Researcher: The target is HxlR, a helix-turn-helix transcriptional activator, and the binder is an antibody Fv.

Target sequence: MRVCSEGFDEAFIDENRDMYAISFTQYILSGRWKHFILWYLREGPRRYSDIKKYLGGLSQGSLTKQLRELEQDGVIQREVYPEVPPRVEYSLTDRGKKLLPILEKMEAFGREYGG

Starting design: VH: EVQLVQSGAEVKKPGASVKVSCKASGYISDYDDYYWVRQAPGQGLEWIGEIDAKTKKTNFNEKFKSRATLTVDTSTSTAYLELSSLRSEDTAVYYCAREGEETYWGQGTLVTVSS VL: DIQMTQSPSSLSASVGDRVTITCKASQNIDYDLAWFQQKPGKAPKGLIYSADYLESGVPSRFSGSGSGTDFTLTISSLQPEDFATYYCQQDKYPPYTFGQGTKVEIK

Predicted starting complex, target first:
């Protein structure tokens, strides 16, 4: 699991534990791509190539980085099928599925206030 | 150990065409992207172009665009590069690759152009 | 087209040496830079993607750094199996061009 406390000293984190929990969730969702990936996976497993085509403008290396980070954070899981060459699929973990209601609330806020 | 299997070496005369095959195993080839790279003897790597197996959309290095054709037969999971109007400087090893989490390479196909 | 320029074109080194290879892009490619290793008669093998992420199974003596236009591949302690040619490739904008290569030879 990645450490989301980068750049904060230990005293700051100790004094702000409630906000650290929020920051942890925000860190998992950081960047332009992770919420799109998580949302796309809500309907079931997807191949690496499916995800890349869905995202459109993301390079191979960048997509692989996003997926490794999400896997390291425990919100997606990777399954390799022994084909030649191997087929790789991604799906949400139980933890990852718990992010979907959060994304729904973010959407609701965006629809009401973001225009 | 080979992830993709390419057709055998070829000897061609200037002005001829060559068609190199690249067979992969796996499901749903119409979601796999294939690209081609060549390497002249003692030289570096040169990206030729790519094909989206689903849409059949291609992108080419402009150097090859007028002479190169990329195709995919999804029923056989085989990608093809055809290069026409061959010249002596087209003598090279031609590699196919399948885009994925990791790049999977064919073993290479030597094409020799000589009179 | 984005031109990728590697330095040096070749180098001679001994086992245990620290080796540094640089790659410069003609325009900003963010982190979209890969490094490959190639041995004679074989297809290239991926080492690093996204500038600094190690491919699976690649020894930790390999590392990548940089962003934008300037990138570096470092081998912290050269091993006998590391004598090869190394290529960078940008994968941000097609055509996905390679550097000209850097040959690492036994001194």
């Amino acid at each position: 699991m990645r450490v989301c406390s980068e750049g904060f000293d230990e005293a700051f984190i100790d004094e702000n534990r409630d906000m650290y929990a929020i920051s942890f969730t925000q860190y998992i969702l950081s960047g332009r791509w992770k919420h799109f990936i998580l949302w796309y996976l809500r309907e079931g497993p997807r191949r690496y190539s499916d995800i890349k085509k869905y995202l459109g403008g993301l390079s191979q290396g960048s997509l692989t980085k996003q997926l490794r980070e999400l896997e390291q954070d425990g919100v997606i899981q990777r399954e390799v099928y022994p084909e030649v060459p191997p087929r790789v699929e991604y799906s949400l973990t139980d933890r990852g599925k718990k992010l979907l209601p959060i994304l729904e609330k973010m959407e609701a806020f965006g629809r009401e206030y973001g225009g | 150990e080979v992830q993709l299997v390419q057709s055998g070496a070829e000897v061609k005369k200037p002005g001829a065409s060559v068609k190199v095959s690249c067979k992969a195993s796996g499901y749903i080839s119409d979601y796999d992207d294939y690209y081609w790279v060549r390497q002249a003897p003692g030289q570096g790597l040169e990206w030729i172009g790519e094909i989206d197996a689903k849409t059949k959309k291609t992108n080419f290095n402009e150097k090859f665009k007028s002479r190169a054709t990329l195709t995919v037969d999804t029923s056989t999971s085989t990608a093809y590069l055809e290069l026409s109007s061959l010249r002596s400087e087209d003598t090279a090893v031609y590699y196919c690759a399948r885009e994925g989490e990791e790049t999977y390479w064919g073993q290479g196909t030597l094409v020799t152009v000589s009179s | 087209d984005i031109q990728m320029t590697q330095s040096p074109s070749s180098l001679s080194a001994s086992v245990g040496d620290r080796v540094t290879i640089t790659c410069k892009a003609s325009q900003n490619i963010d982190y979209d830079l890969a490094w490959f290793q190639q041995k004679p008669g074989k297809a290239p093998k991926g080492l690093i993607y996204s500038a600094d992420y190690l491919e699976s199974g690649v020894p930790s003596r390999f590392s990548g750094s940089g962003s934008g236009t300037d990138f570096t591949l470092t081998i912290s302690s050269l091993q006998p199996e590391d004598f090869a040619t190394y290529y960078c490739q940008q994968d941000k904008y097609p055509p996905y061009t390679f550097g000209q290569g850097t040959k690492v030879e036994i001194k």

What is the site like?

Modeller: It spans helices, strands and loops and is rich in lysine and arginine. All structures and binding outcomes here are computed predictions, not measurements. Numbering is sequential along each chain. HC and LC mark the binder's heavy and light chains, and unmarked residues are the target's.

Researcher: Does HC I28V + HC R98M reduce the binder's hold?

Modeller: No, the predicted hold is about the same. HC V28 grazes V84 and P85. HC M98, in CDR-H3, keeps the arginine's packing on P85 but loses its hydrogen bond to the P86 backbone, so that bond seems dispensable. The starting design remains the incumbent.

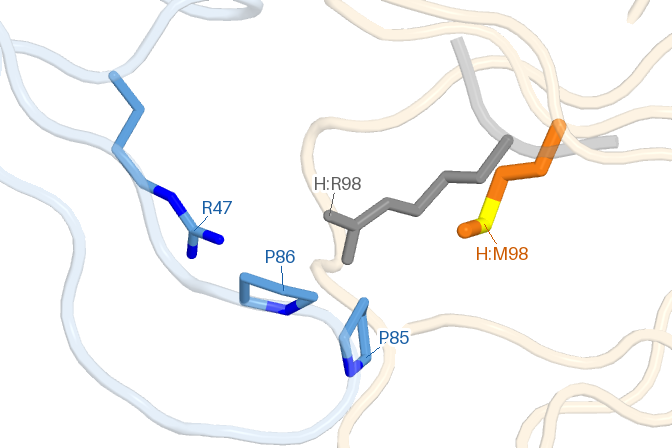
HC R98M near R47, P85 and P86, with the old side chain gray, the new one orange and target residues blue. The close-ups each come from a single predicted structure, whose polar contacts are dashed; the text goes by what most predictions agree on, which may be fewer bonds.

Researcher: Does HC R98P + LC D32Y leave affinity intact?

Modeller: No, predicted affinity drops, and the variant has no reliable pose. Proline may distort the base of CDR-H3, while tyrosine may be too bulky where the CDR-L1 aspartate hydrogen-bonds to S59 and S62. Either could be responsible.

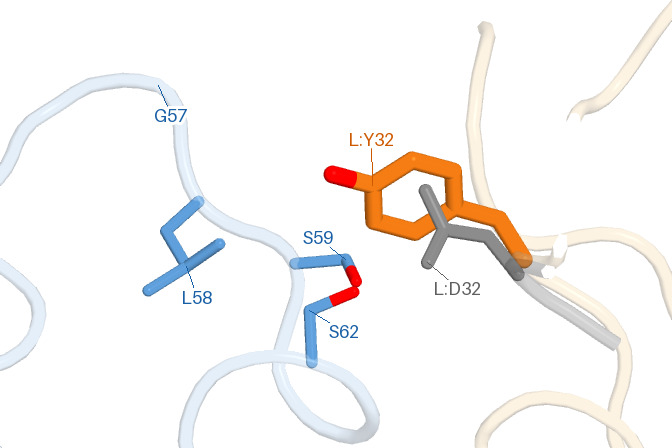
LC D32Y near S59 and S62, overlaid on the incumbent's pose.

Researcher: Would HC T103S be a gain or a loss?

Modeller: A predicted loss. This CDR-H3 threonine hydrogen-bonds to Q60. Serine keeps the hydroxyl, so the missing methyl may matter, though the variant's placement is uncertain.

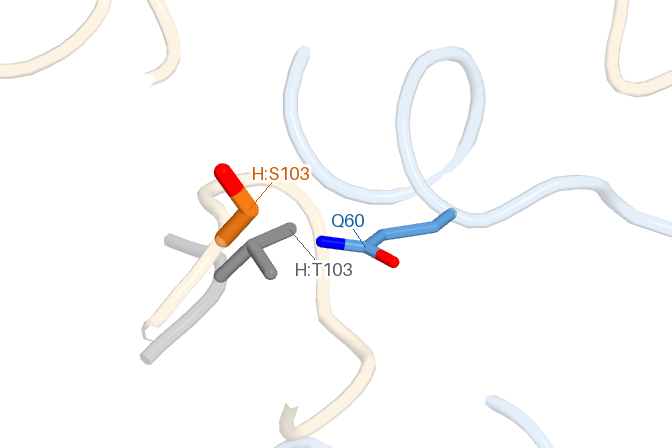
HC T103S beside Q60, overlaid on the incumbent's pose.

Researcher: Does LC D32R + LC D91A loosen the hold?

Modeller: Yes, the modelled hold is reduced, with no dependable pose. The aspartates bond to S59 and S62 from CDR-L1 and to the G61 backbone from CDR-L3. Removing both and adding positive charge plausibly suits this basic surface poorly.

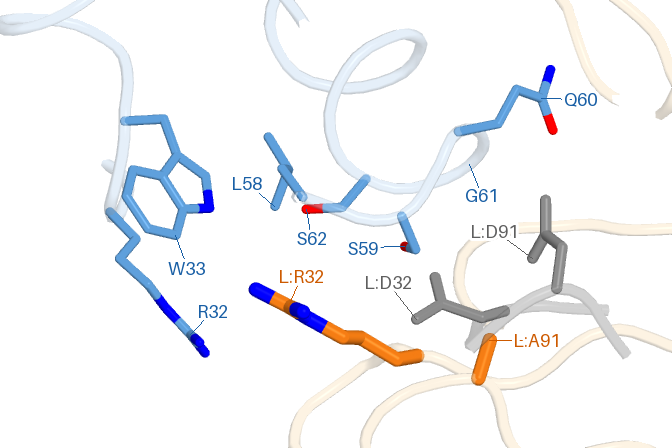
LC D32R + LC D91A near S59, G61 and S62.

Researcher: Does affinity survive HC Y104F + LC D32M + LC S50N?

Modeller: It is predicted to fall. In the incumbent, HC Y104 rests on P85 and P86, and LC S50 on K65. Methionine cannot reproduce the hydrogen bonds of LC D32, but with several substitutions and an unresolved pose, the cause stays open.

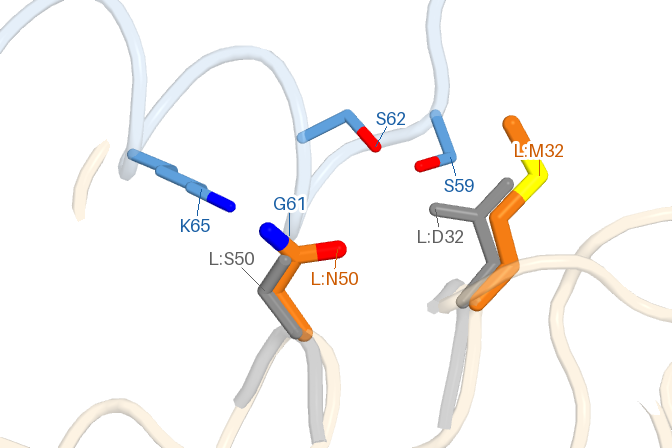
LC D32M + LC S50N near S59, S62 and K65, overlaid on the incumbent's pose.

Researcher: Is HC E101I + LC D32V + LC Y53R a gain or a loss?

Modeller: A computed loss, without a trustworthy pose. HC E101, in CDR-H3, forms a salt bridge with R78 and a hydrogen bond with Y90, which isoleucine cannot do. Valine likewise cannot bond to the serines, and LC R53 replaces a ring lying on K65 and R68 with a like charge. Each could contribute.

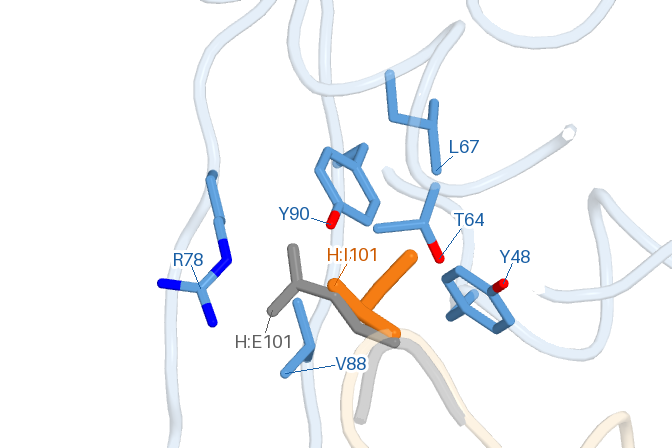
HC E101I near Y48, R78 and Y90, overlaid on the incumbent's pose.

Researcher: Does HC I28V alone weaken the hold?

Modeller: No, the expected hold is roughly unchanged, although the pose is doubtful. This CDR-H1 isoleucine has no steady target contact, so trimming it probably costs little. The incumbent stays.

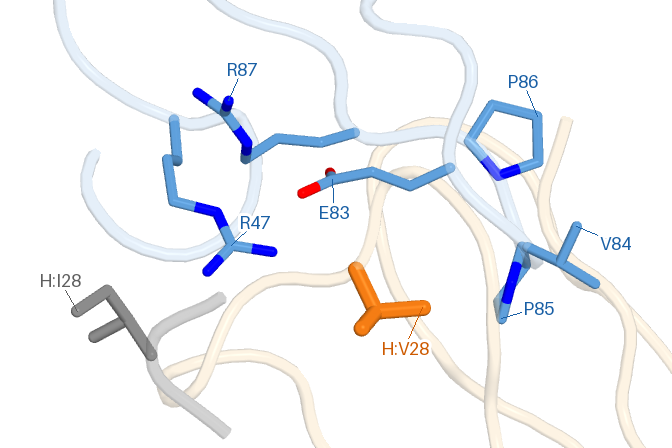
HC I28V near V84 and P85, overlaid on the incumbent's pose.

Researcher: Does HC S29D preserve affinity?

Modeller: Predicted affinity actually increases, making this the incumbent. The CDR-H1 serine has no lasting contact, whereas aspartate forms a salt bridge with R47, packs against P85 and R87, and bonds backbone to backbone with P86. The pose shifts: the HC framework gives up contacts with V84 and P85, while LC D52 pairs with K65. The new charge pairs probably outweigh those losses.

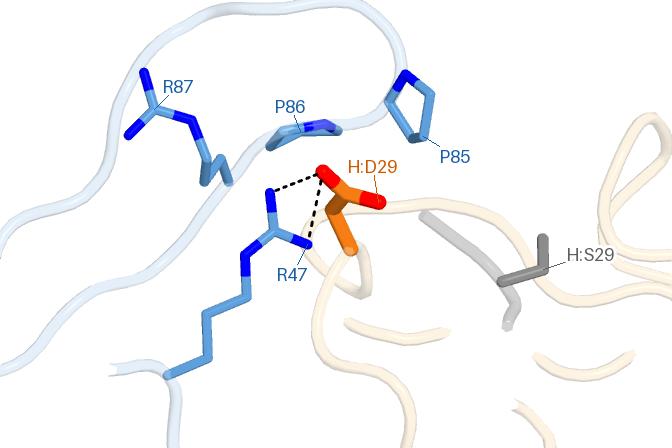
HC S29D near R47, P85, P86 and R87, with the old binder overlaid on the new pose.

Researcher: Would HC Y27R help or hurt?

Modeller: It is predicted to hurt. This CDR-H1 tyrosine now lies against P86, and aromatic rings pack well on proline. Arginine may fit less well, though its position is unclear.

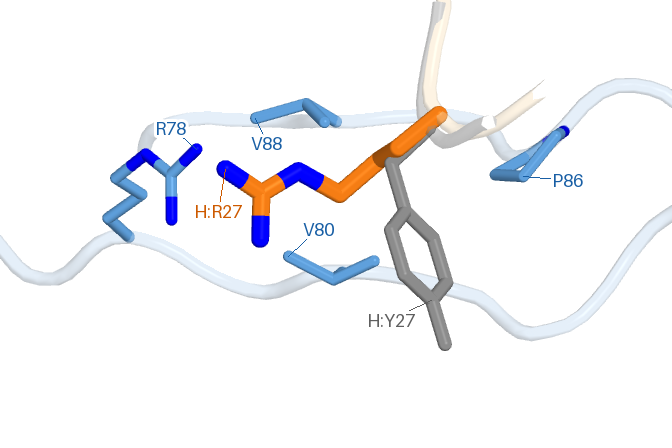
HC Y27R near R78, V80, P86 and V88.

Researcher: Does HC G26V + HC D29E reduce the hold?

Modeller: Yes, the computed hold weakens and the pose becomes uncertain. HC G26 only brushes P86, but valine could restrict the loop's backbone. Glutamate keeps the charge, yet may be too long for the aspartate's fit with R47. Their effects cannot be separated.

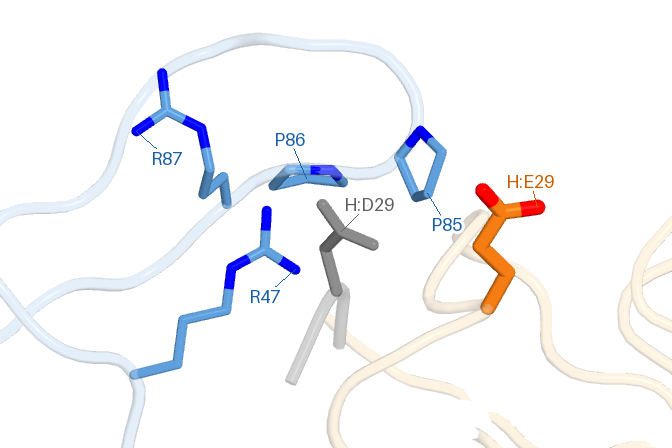
HC D29E near R47, P85, P86 and R87, overlaid on the incumbent's pose.

Researcher: Does HC T103I leave affinity intact?

Modeller: Modelled affinity rises, and this becomes the incumbent. Isoleucine packs against Q60 in place of threonine's hydrogen bond, and HC D33 regains a salt bridge with K53. Since serine fares worse earlier, branched bulk seems more useful here than a hydroxyl.

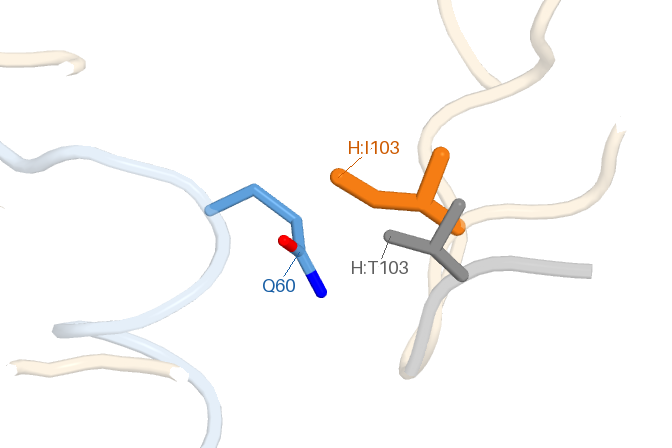
HC T103I beside Q60.

Researcher: Is HC D30Y + HC Y31H + LC L54F a gain or a loss?

Modeller: A predicted loss. In CDR-H1, HC Y30 packs on P85, which the aspartate only skims. HC H31 trades tyrosine's packing on R47 for a backbone hydrogen bond to K53, and LC F54, like the leucine, makes no steady contact. Losing an acid near R47 may matter, as may the disappearance of HC D33's bridge to K53.

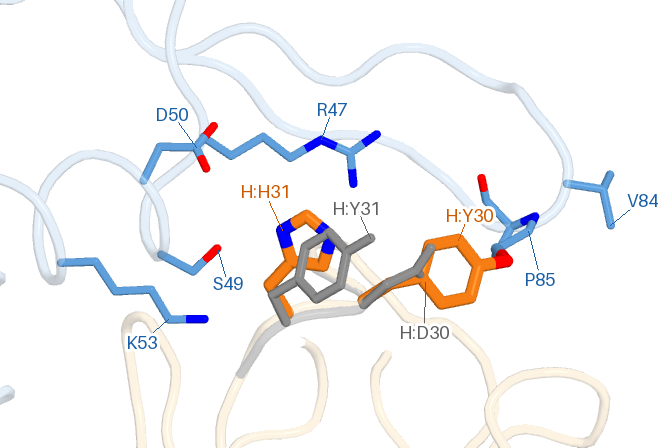
HC Y31H + HC D30Y near R47, K53 and P85.

Researcher: Does HC Y31G + HC K54E + HC E102R weaken the hold?

Modeller: No, the predicted hold becomes firmer, and the variant takes over as incumbent. In CDR-H2, a lysine that hardly reaches D50 and K53 becomes a glutamate bridging R47 and K53. Glycine gives up the ring's packing on R47, perhaps making room, while HC R102, like its predecessor, just grazes Q60. Salt bridges from HC D33 to K53 and HC E99 to K52 are lost. The charge reversal in CDR-H2 is a plausible driver, but is never tested alone.

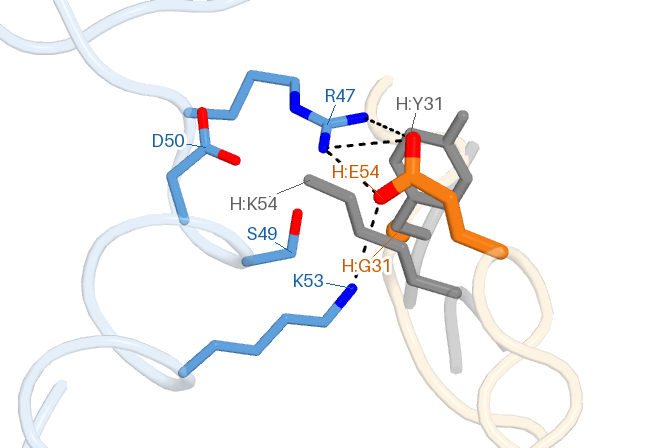
HC Y31G + HC K54E near R47, S49, D50 and K53.

Researcher: Does HC K56G preserve affinity?

Modeller: Yes, expected affinity is about the same. Neither residue makes steady target contact from this part of CDR-H2. The incumbent is kept.

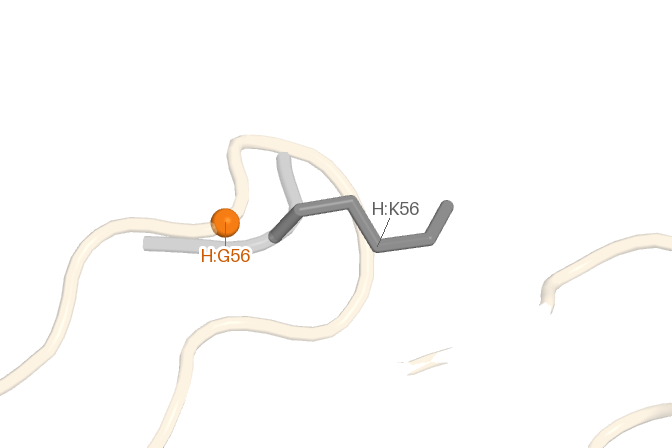
HC K56G, with no target residue close enough to draw.

Researcher: Would LC Y53Q + LC P94K be a gain or a loss?

Modeller: A predicted gain, so it becomes the incumbent. In CDR-L2, glutamine keeps tyrosine's packing on K65 but lets go of R68. In CDR-L3, neither proline nor lysine steadily touches the target. The contacts do not explain the improvement.

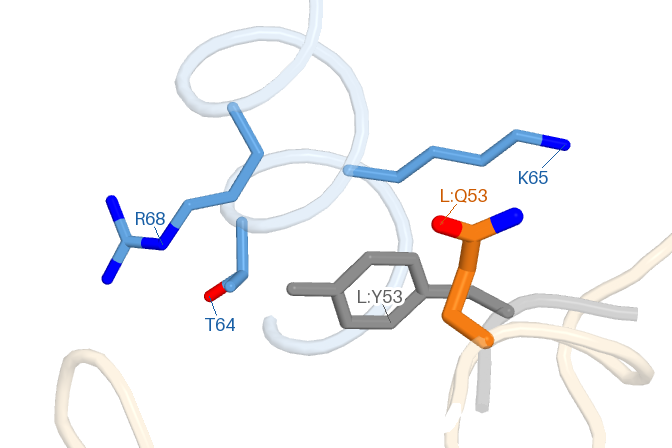
LC Y53Q near T64, K65 and R68.

Researcher: Does LC S50P reduce the hold?

Modeller: Yes, the modelled hold is far weaker. The CDR-L2 serine rests on K65, and proline also touches G61 and T64. However, backbone hydrogen bonds from HC G100 to Y48 and HC E101 to Q60 disappear. The rigid ring may disturb how the Fv sits, despite making more local contact.

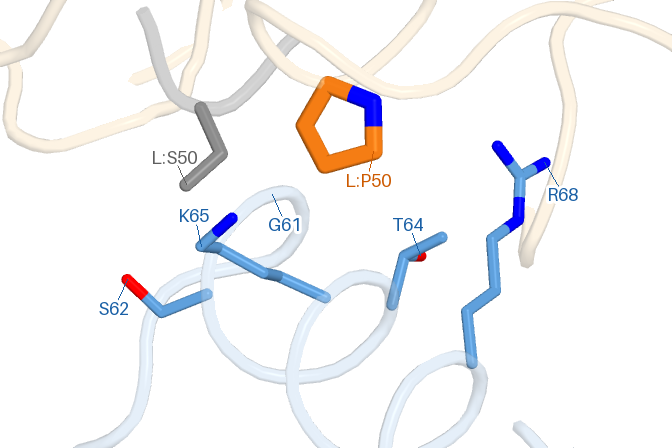
LC S50P near G61, T64 and K65.

Researcher: Which design is best overall?

Modeller: The incumbent, carrying HC S29D + HC Y31G + HC K54E + HC E102R + HC T103I + LC Y53Q + LC P94K. It is predicted to bind far better than the start, and its modelled interface is confident.

Final design: VH: EVQLVQSGAEVKKPGASVKVSCKASGYIDDGDDYYWVRQAPGQGLEWIGEIDAETKKTNFNEKFKSRATLTVDTSTSTAYLELSSLRSEDTAVYYCAREGERIYWGQGTLVTVSS VL: DIQMTQSPSSLSASVGDRVTITCKASQNIDYDLAWFQQKPGKAPKGLIYSADQLESGVPSRFSGSGSGTDFTLTISSLQPEDFATYYCQQDKYKPYTFGQGTKVEIK

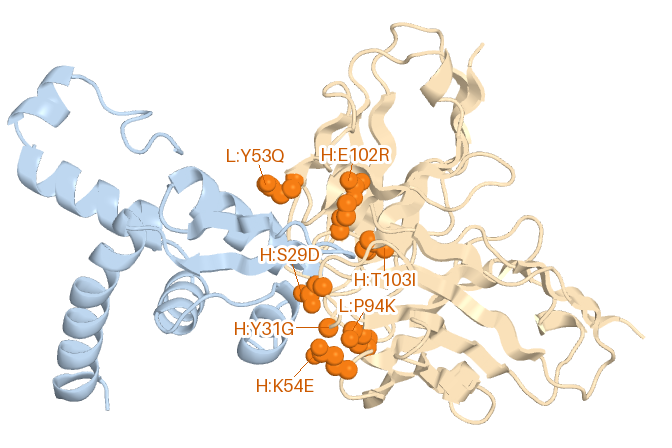
The final complex, with the target pale blue, the binder pale orange and side chains that differ from the start as orange spheres.

Researcher: What does this target want from a binder?

Modeller: The predictions favor acids placed against its basic residues: HC D29 and HC E54 at R47, HC D52 and HC E54 at K53, HC E101 at R68 and R78, and LC D52 at K65. LC D32 supplies hydrogen bonds to S59 and S62, and every variant replacing it fares worse, though always alongside other substitutions.

They also favor an aromatic HC Y27 against the P85–P86 loop, LC Y49 across G61, T64 and K65, and a branched side chain at HC 103, although its Q60 contact is not evident in the final model. Backbone bonds from HC I28 to V88, and from HC G100 and HC E101 to Y48, Q60 and T64, complete the fit. The predictions argue against arginine at HC 27, serine at HC 103 and, most strongly, proline at LC 50.